The target is a BON domain-containing protein from Vibrio.

Target sequence: AAIGNKAPFKGKARVVASSYNGTVVLMGQAPTQDLINEFENKAREVKGVKNIHNQIKQKEPLSVTQISNDSWITTKVKSALLTDSELNGVKVKVITEDSDVFLFGYVTPEQSERATEIARNISGVKQVVKGFQSGDEKPLEVEEPEAANSE

Starting binder: SEEEEAAEFLRRMLRAAKALDDTDDQEEARRFMRKLMKKMPPAVRALFKGPPEAMVKFMKKLGLDADDDD

This is the structural model for those sequences.
């Protein structure tokens, strides 16, 4: 039998799906690879889906503490993007999951690079996953924070 | 000057960031966020620039722990 976190969340998955112009990103946690695959298969059945990027991890749902961390990371990233002068008129969707920041929007390559750089430099961000639409509909690119460090 | 005021400002920032997802006027959203950031108290600014764990620890003092440690 499942005890503790497993007992309240036994068999439970925490999955968030986001879509933008036919691209679907699946994020979150699930207990088994079979269930992770099942979520992807279900997503493929939706009409209009062009690409699916499955970022679900096989692990227990995030703790309340980590969910709170993600909320603050999201707020920090959004605040920085909204106050950046080079991103005037650009709407960027920000989702944070387990300290990974996912960015979506219809932007130019220069705007994509700028938004990614801003997010990468926010304290607490493990990596930035670019989900931007600008004719670049290949698999998501994972970028680690630069060593522009907090010396 | 109170931890309650700093927490209230942080909660306002969370609410503002979420509400701005719903606006179509990006110029107004950017102006609003700039104005809010200018009013940030120094103590809140330190928390905001630091690691998210510091913010979580601060909010935990305000009863975010489900164990009734308040």
């Amino acid at each position: 039998a499942a005890i503790g976190n497993k007992a309240p969340f036994k068999g439970k998955a925490r999955v968030v799906a986001s879509s933008y112009n036919g691209t679907v990103v699946l994020m979150g946690q699930a207990p088994t690879q079979d269930l992770i695959n099942e979520f992807e298969n279900k997503a493929r059945e939706v009409k209009g889906v062009k690409n699916i990027h499955n970022q679900i991890k096989q692990k227990e749902p995030l703790s309340v503490t980590q969910i709170s961390n993600d909320s603050w990371i999201t707020t920090k990233v959004k605040s920085a993007l909204l106050t950046d002068s080079e991103l005037n008129g650009v709407k960027v969707k920000v989702i944070t999951e387990d300290s990974d920041v996912f960015l979506f929007g219809y932007v130019t390559p220069e705007q994509s690079e700028r938004a990614t750089e801003i997010a990468r430099n926010i304290s607490g961000v493990k990596q930035v996953v670019k989900g931007f639409q600008s004719g670049d509909e290949k698999p998501l690119e994972v970028e680690e924070p630069e060593a522009a460090n907090s010396e | 000057s109170e931890e309650e005021e700093a927490a209230e400002f942080l909660r306002r920032m969370l609410r503002a960031a979420k509400a701005l997802d719903d606006t179509d006027d990006q110029e107004e959203a950017r102006r609003f966020m700039r104005k809010l950031m200018k009013k940030m108290p120094p103590a809140v600014r330190a928390l905001f620039k630091g690691p998210p764990e510091a913010m979580v620890k601060f909010m935990k003092k305000l009863g975010l722990d489900a164990d009734d440690d308040d």

All structures and effects on binding described here are computed by a model, not measured.

## Mutant 1

The binder's Gln26 changes to Met, Phe48 to Met and Asp67 to Ala. By the model's reckoning, this mutant is a stronger binder than the starting design.

Met26, in helix 2, still rests against the target's Lys91. In helix 3, Met48 gives up the ring's contacts with target Thr75 and Ser79 but adds a backbone hydrogen bond to Lys76. Loop position 67 has no steady contact either way. The binder's Leu20 and Ala29 now reach target Leu82, which may help by burying nonpolar surface. All three mutations carry forward, though none can be credited individually.

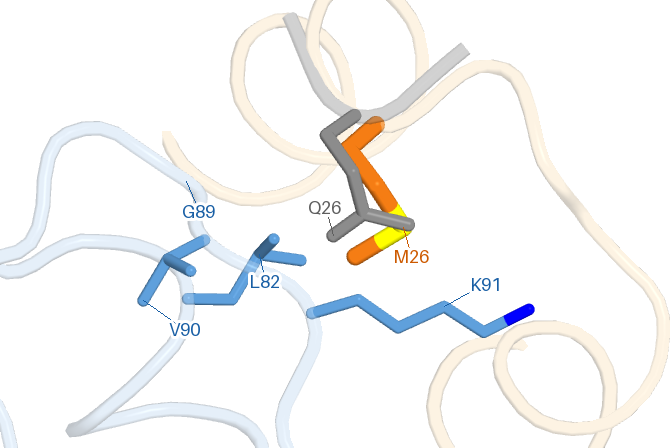
Gln26 to Met, with the old side chain gray, the new one orange, and target residues including Leu82 and Lys91 blue. Dashes in these pictures mark polar contacts in a single prediction; the description keeps to bonds found in a majority of the models.

## Mutant 2

Change Leu10 to Phe and Lys60 to Phe, and predicted binding ends up far weaker than in the best design so far.

Phe10, in helix 1, stays against target Trp72, and Phe60, in helix 4, newly reaches target Val64 and Thr65. However, the binder's Gly50 loses its backbone hydrogen bond to target Lys76. The bulky rings may gain their contacts by displacing better ones.

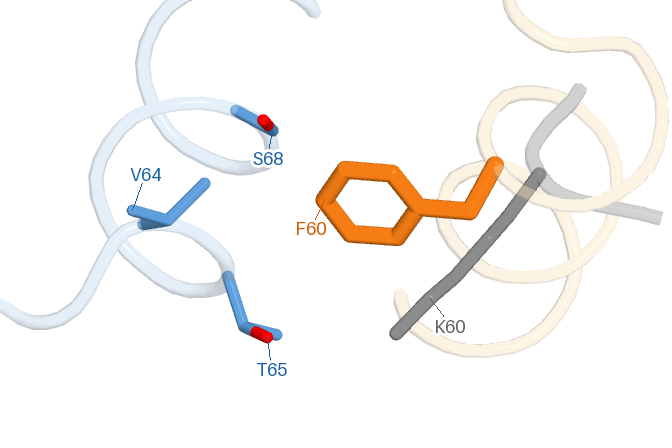
Lys60 to Phe, beside target Val64, Thr65 and Ser68.

## Mutant 3

Taken together, Phe32 to Asn, Met40 to Tyr and Gly50 to Met may well leave binding about as tight as in the best design so far, the model predicts.

Binder positions 32 and 40 have no steady target contact before or after. Loop residue 50 loses its backbone hydrogen bonds to target Lys76 and Ser123, perhaps offset by the binder's Met13 and Met48 settling against target Trp72. The mutations are not kept.

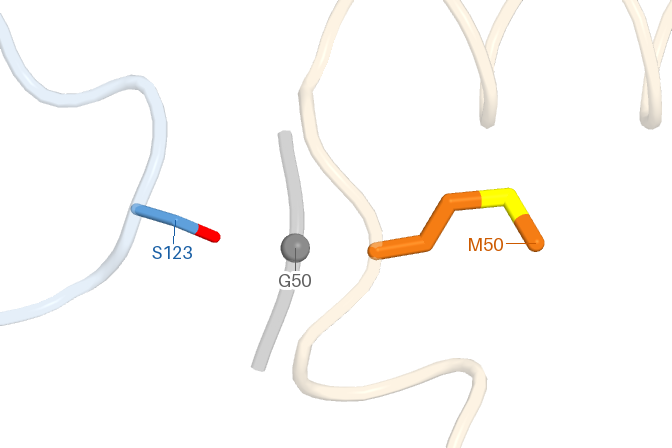
Gly50 to Met, near target Ser123.

## Mutant 4

With Leu20 to His, Pro51 to Leu and Glu53 to Val, the design behaves in the model as a compromised binder.

His20, more polar than leucine, keeps contact with target Leu82 but leaves Lys78. Val53 retains a backbone hydrogen bond to target Asn69 but cannot replace the one from glutamate's side chain. Loop residue 51 only grazes the target in either form.

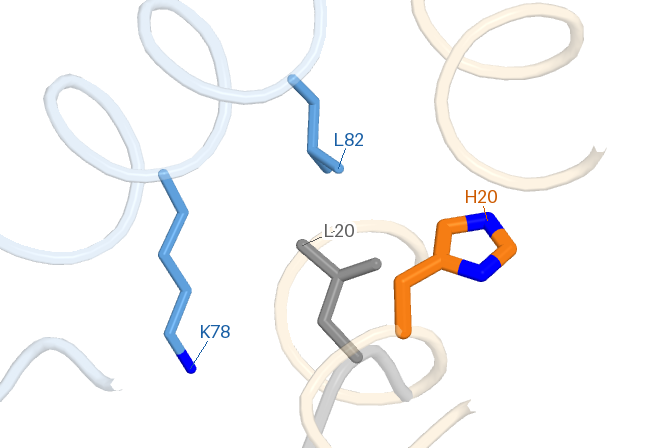
Leu20 to His, with target Lys78 and Leu82.

## Mutant 5

The predicted affinity conferred by Ala17 to Trp, Met37 to Leu and Val56 to His trails that of the best design so far.

Trp17 and His56 form hydrogen bonds to target Ser79 and Ser68, respectively, and Leu37 also reaches Ser79. Yet position 17 loses its backbone hydrogen bond to target Lys78, and the binder's Thr23 and Met26 release target Lys91. A large ring replacing a methyl group plausibly shifts helix 1.

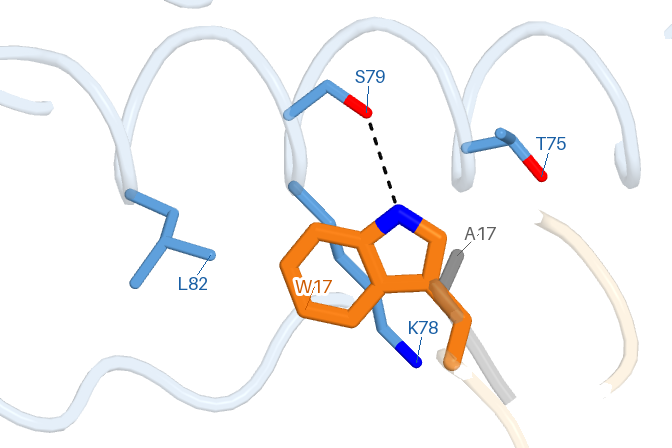
Ala17 to Trp, among target Thr75, Lys78, Ser79 and Leu82.

## Mutant 6

This mutant pairs Leu10 to Phe with Glu53 to Gly. The model rates it a far weaker binder than the best design so far.

Phe10 still meets target Trp72, but the binder's neighboring Leu14 no longer does, suggesting crowding. Gly53 loses glutamate's hydrogen bonds to target Asn69, and its flexibility may also loosen helix 4.

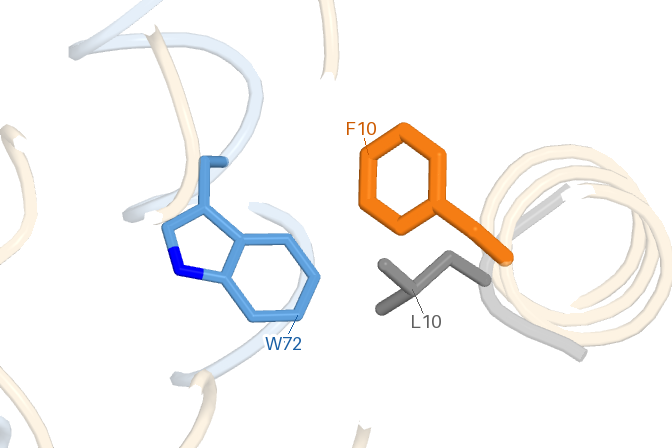
Leu10 to Phe, next to target Trp72.

## Mutant 7

Introduce Met13 to Pro, Ala17 to Leu and Met26 to Leu, and the design ends up a far weaker binder in the prediction.

Previously, Ala17 nestled against target Thr75 and Lys78, and Met26 against target Lys91. The model cannot place this mutant reliably, so there are no new contacts to interpret. Proline lacks the amide hydrogen that a helix needs, so Pro13 may disrupt helix 1.

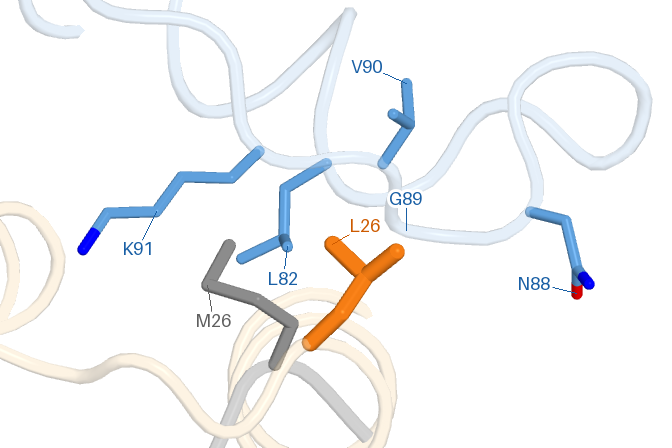
Met26 to Leu, with the mutant laid onto the earlier design's pose near target Leu82, Asn88 and Lys91.

## Mutant 8

As a pair, Leu47 to Met and Glu53 to His are expected to give looser binding than the best design so far.

Residue 47, in helix 3, loses only a faint touch on target Lys76. His53 makes no steady contact where glutamate was hydrogen-bonded to target Asn69, which seems the likelier cost. The binder's Gly50 also loses its bond to target Lys76.

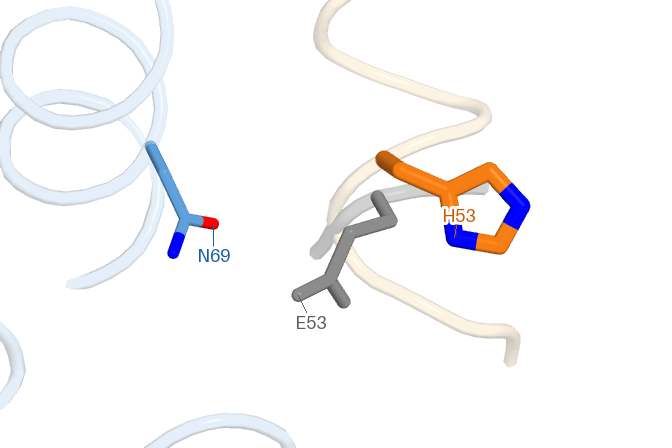
Glu53 to His, near target Asn69.

## Mutant 9

The mutant carrying Asp21 to Val, Glu53 to Gln and Met55 to Tyr behaves as a poorer binder in the model.

Val21 still touches target Lys78 but, being uncharged, forfeits aspartate's salt bridge. Gln53 scarcely reaches target Asn69, while Tyr55 stays on target Trp72 and leaves Lys76. Any of these losses could contribute.

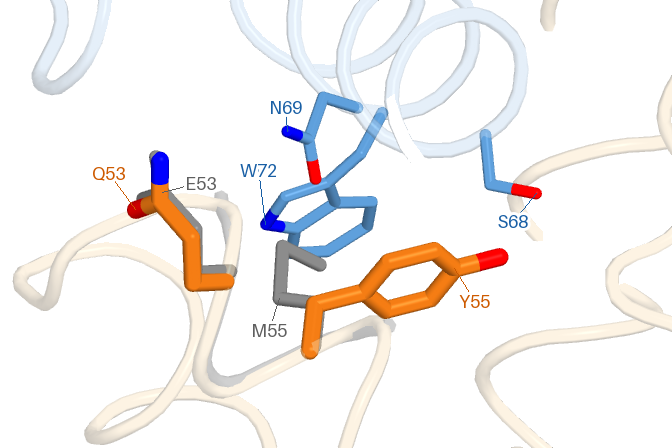
Met55 to Tyr and Glu53 to Gln, with the old binder laid onto the new pose beside target Ser68, Asn69 and Trp72.

## Mutant 10

With Ala17 to Val, Arg30 to Lys and Val56 to Ile, computed affinity falls far short of that of the best design so far.

Lys30 preserves arginine's hydrogen bond to target Asn88, and Ile56 keeps valine's partners. Val17, branched and less suited to a helix than alanine, loses the backbone hydrogen bond to target Lys78. These modest changes hardly explain the drop, though lost contacts with target Ile73, Lys76 and Ser79 suggest a wider shift.

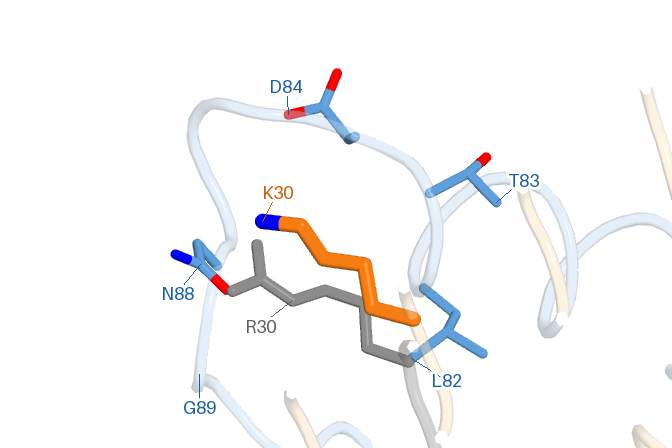
Arg30 to Lys, beside target Leu82, Thr83 and Asn88.

## Mutant 11

Here Leu10 to Phe comes with Leu20 to Met and Pro52 to Glu. By the model's estimate, binding is much weaker than in the best design so far.

Pro52, at the start of helix 4, fits against target Asn69, Ile73 and Gly124. Glu52 holds only Gly124, and its charge may suit the nonpolar Ile73 poorly. Met20 loses target Lys78. Phe10 stays on target Trp72 but again accompanies a large drop, making it suspect although it is never tested alone.

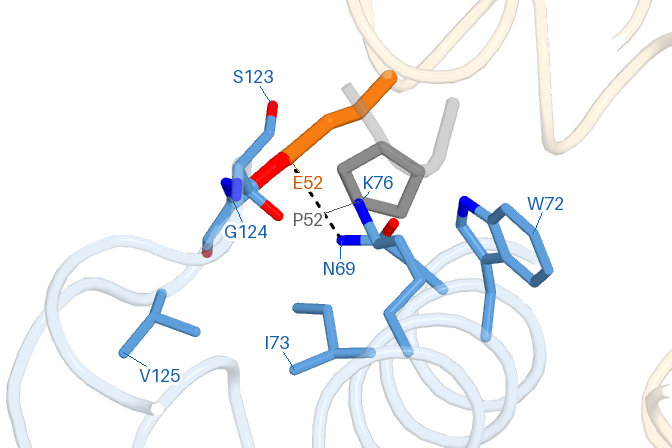
Pro52 to Glu, among target Asn69, Ile73 and Gly124.

## Mutant 12

Change Arg30 to Ile and Met55 to Val, and modelled binding ends up much like that of the best design so far.

Ile30 gives up the hydrogen bond to target Asn88 but still covers Leu82. Val55 leaves target Lys76 but still covers Trp72. The nonpolar contacts may therefore be what counts at these positions. Neither mutation is kept.

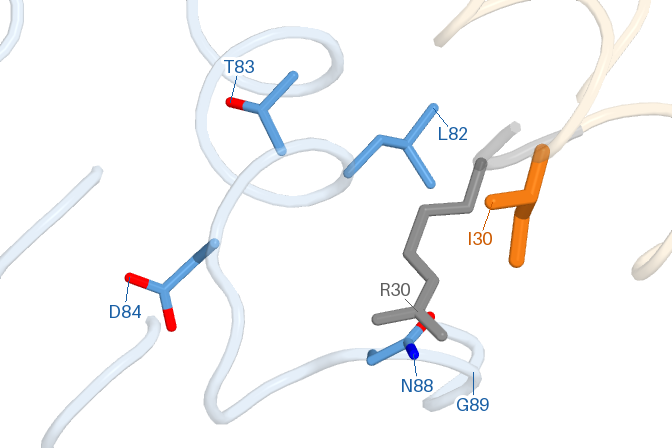
Arg30 to Ile, beside target Leu82, Thr83 and Asn88.

## Mutant 13

Taken together, Gly50 to Met and Met55 to Ala are predicted to give far tighter binding than the best design so far.

Met50 keeps the backbone hydrogen bond to target Ser123, and Ala55 stays against target Trp72, though both let go of Lys76. In helix 1, Met13 gains contact with target Trp72 and Thr75, and Leu14 with Thr75.

A smaller residue 55 may let the binder close around Trp72, consistent with tyrosine appearing in a worse mutant and valine in a neutral one. Met50 also appears in the neutral mutant 3, but neither mutation is isolated. Both carry forward.

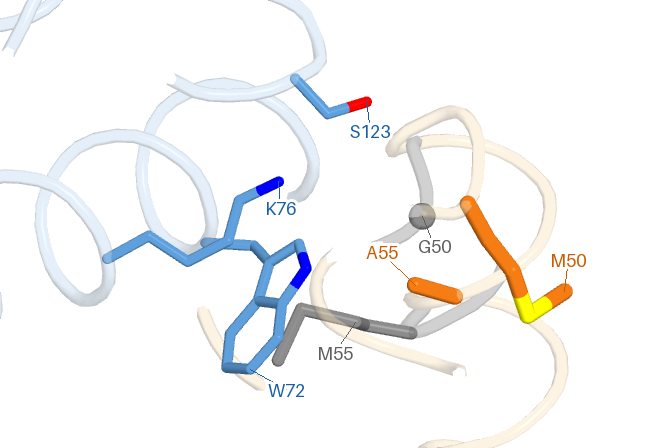
Gly50 to Met and Met55 to Ala, with target Trp72, Lys76 and Ser123.

## Mutant 14

With Leu14 to Asp and Ala66 to Pro, the binder behaves in the model as roughly equivalent to the best design so far, now mutant 13.

Asp14 loses leucine's contact with target Trp72 and only brushes Thr75. In the binder's tail, Pro66 keeps target Ser71 and Trp72 and adds Ser68, while the binder's Val56 also reaches Trp72. Gains and losses may cancel, and the pair is not kept.

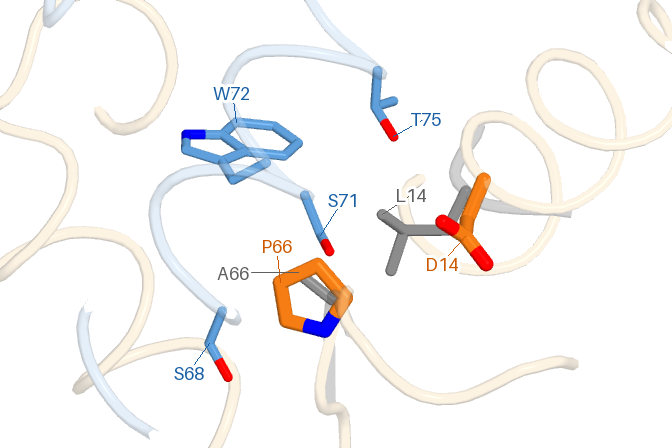
Ala66 to Pro and Leu14 to Asp, around target Ser68, Ser71, Trp72 and Thr75.

## Mutant 15

The affinity expected from Leu10 to Arg, Lys49 to Glu and Pro52 to Val lies far below that of the best design so far.

Before the change, Leu10 touches target Trp72, the backbone of Lys49 bonds to target Ser123, and Pro52 sits against target Ile73. The mutant's placement is too uncertain to show what replaces these contacts. A charge at position 10 and the loss of proline's rigidity are both possible causes.

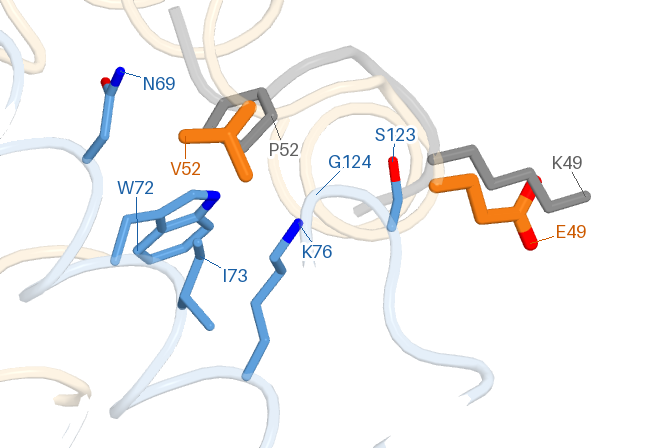
Pro52 to Val and Lys49 to Glu, near target Asn69, Ile73, Ser123 and Gly124.

## Mutant 16

This mutant combines Pro52 to Met with Glu53 to Ser. The model judges it a far weaker binder than the best design so far.

Met52 keeps all of proline's partners and adds target Trp72, while Ser53 loses only a marginal contact with target Asn69. However, the binder's Met48 and Lys49 lose their backbone hydrogen bonds to target Lys76 and Ser123. Proline may thus help by holding the preceding backbone in shape.

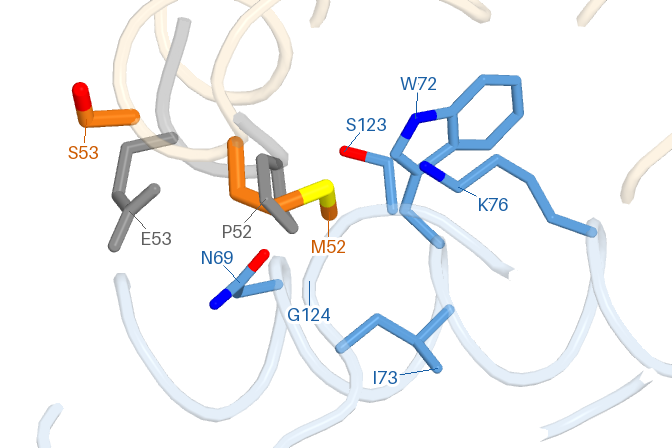
Pro52 to Met and Glu53 to Ser, with target Asn69, Trp72, Lys76 and Ser123.

## What the predictions favor

The best design overall is mutant 13, predicted to bind far better than the start. It carries Gln26 to Met, Phe48 to Met, Gly50 to Met, Met55 to Ala and Asp67 to Ala.

Final binder: SEEEEAAEFLRRMLRAAKALDDTDDMEEARRFMRKLMKKMPPAVRALMKMPPEAAVKFMKKLGLDAADDD

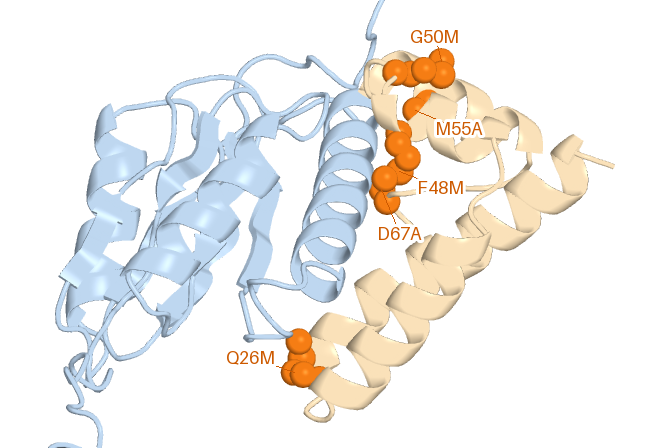
The whole final complex, with the target pale blue, the binder pale orange and side chains that differ from the start as orange spheres.

The predictions favor a close, largely nonpolar fit along the target helix bearing Trp72, Thr75 and Leu82. The binder's Leu10, Met13, Met48 and small Ala55 surround Trp72, its Ala17 lies against Thr75, and its Leu20 and Met33 cover Leu82. Polar contacts border this surface: the binder's acidic Asp21 and Asp24 pair with target Lys78 and Lys91, and the backbone of binder residues 48 to 50 bonds to target Lys76 and Ser123, just ahead of the binder's rigid Pro52.

The predictions disfavor an aromatic or charged residue at binder position 10, proline within helix 1, enlarging Ala17 and replacing Pro52. Every mutant lacking Glu53 also fares worse, although that residue hardly meets the target in the final design. Positions 14 and 30 appear more tolerant. Because the mutations always come in groups, each of these preferences remains an inference.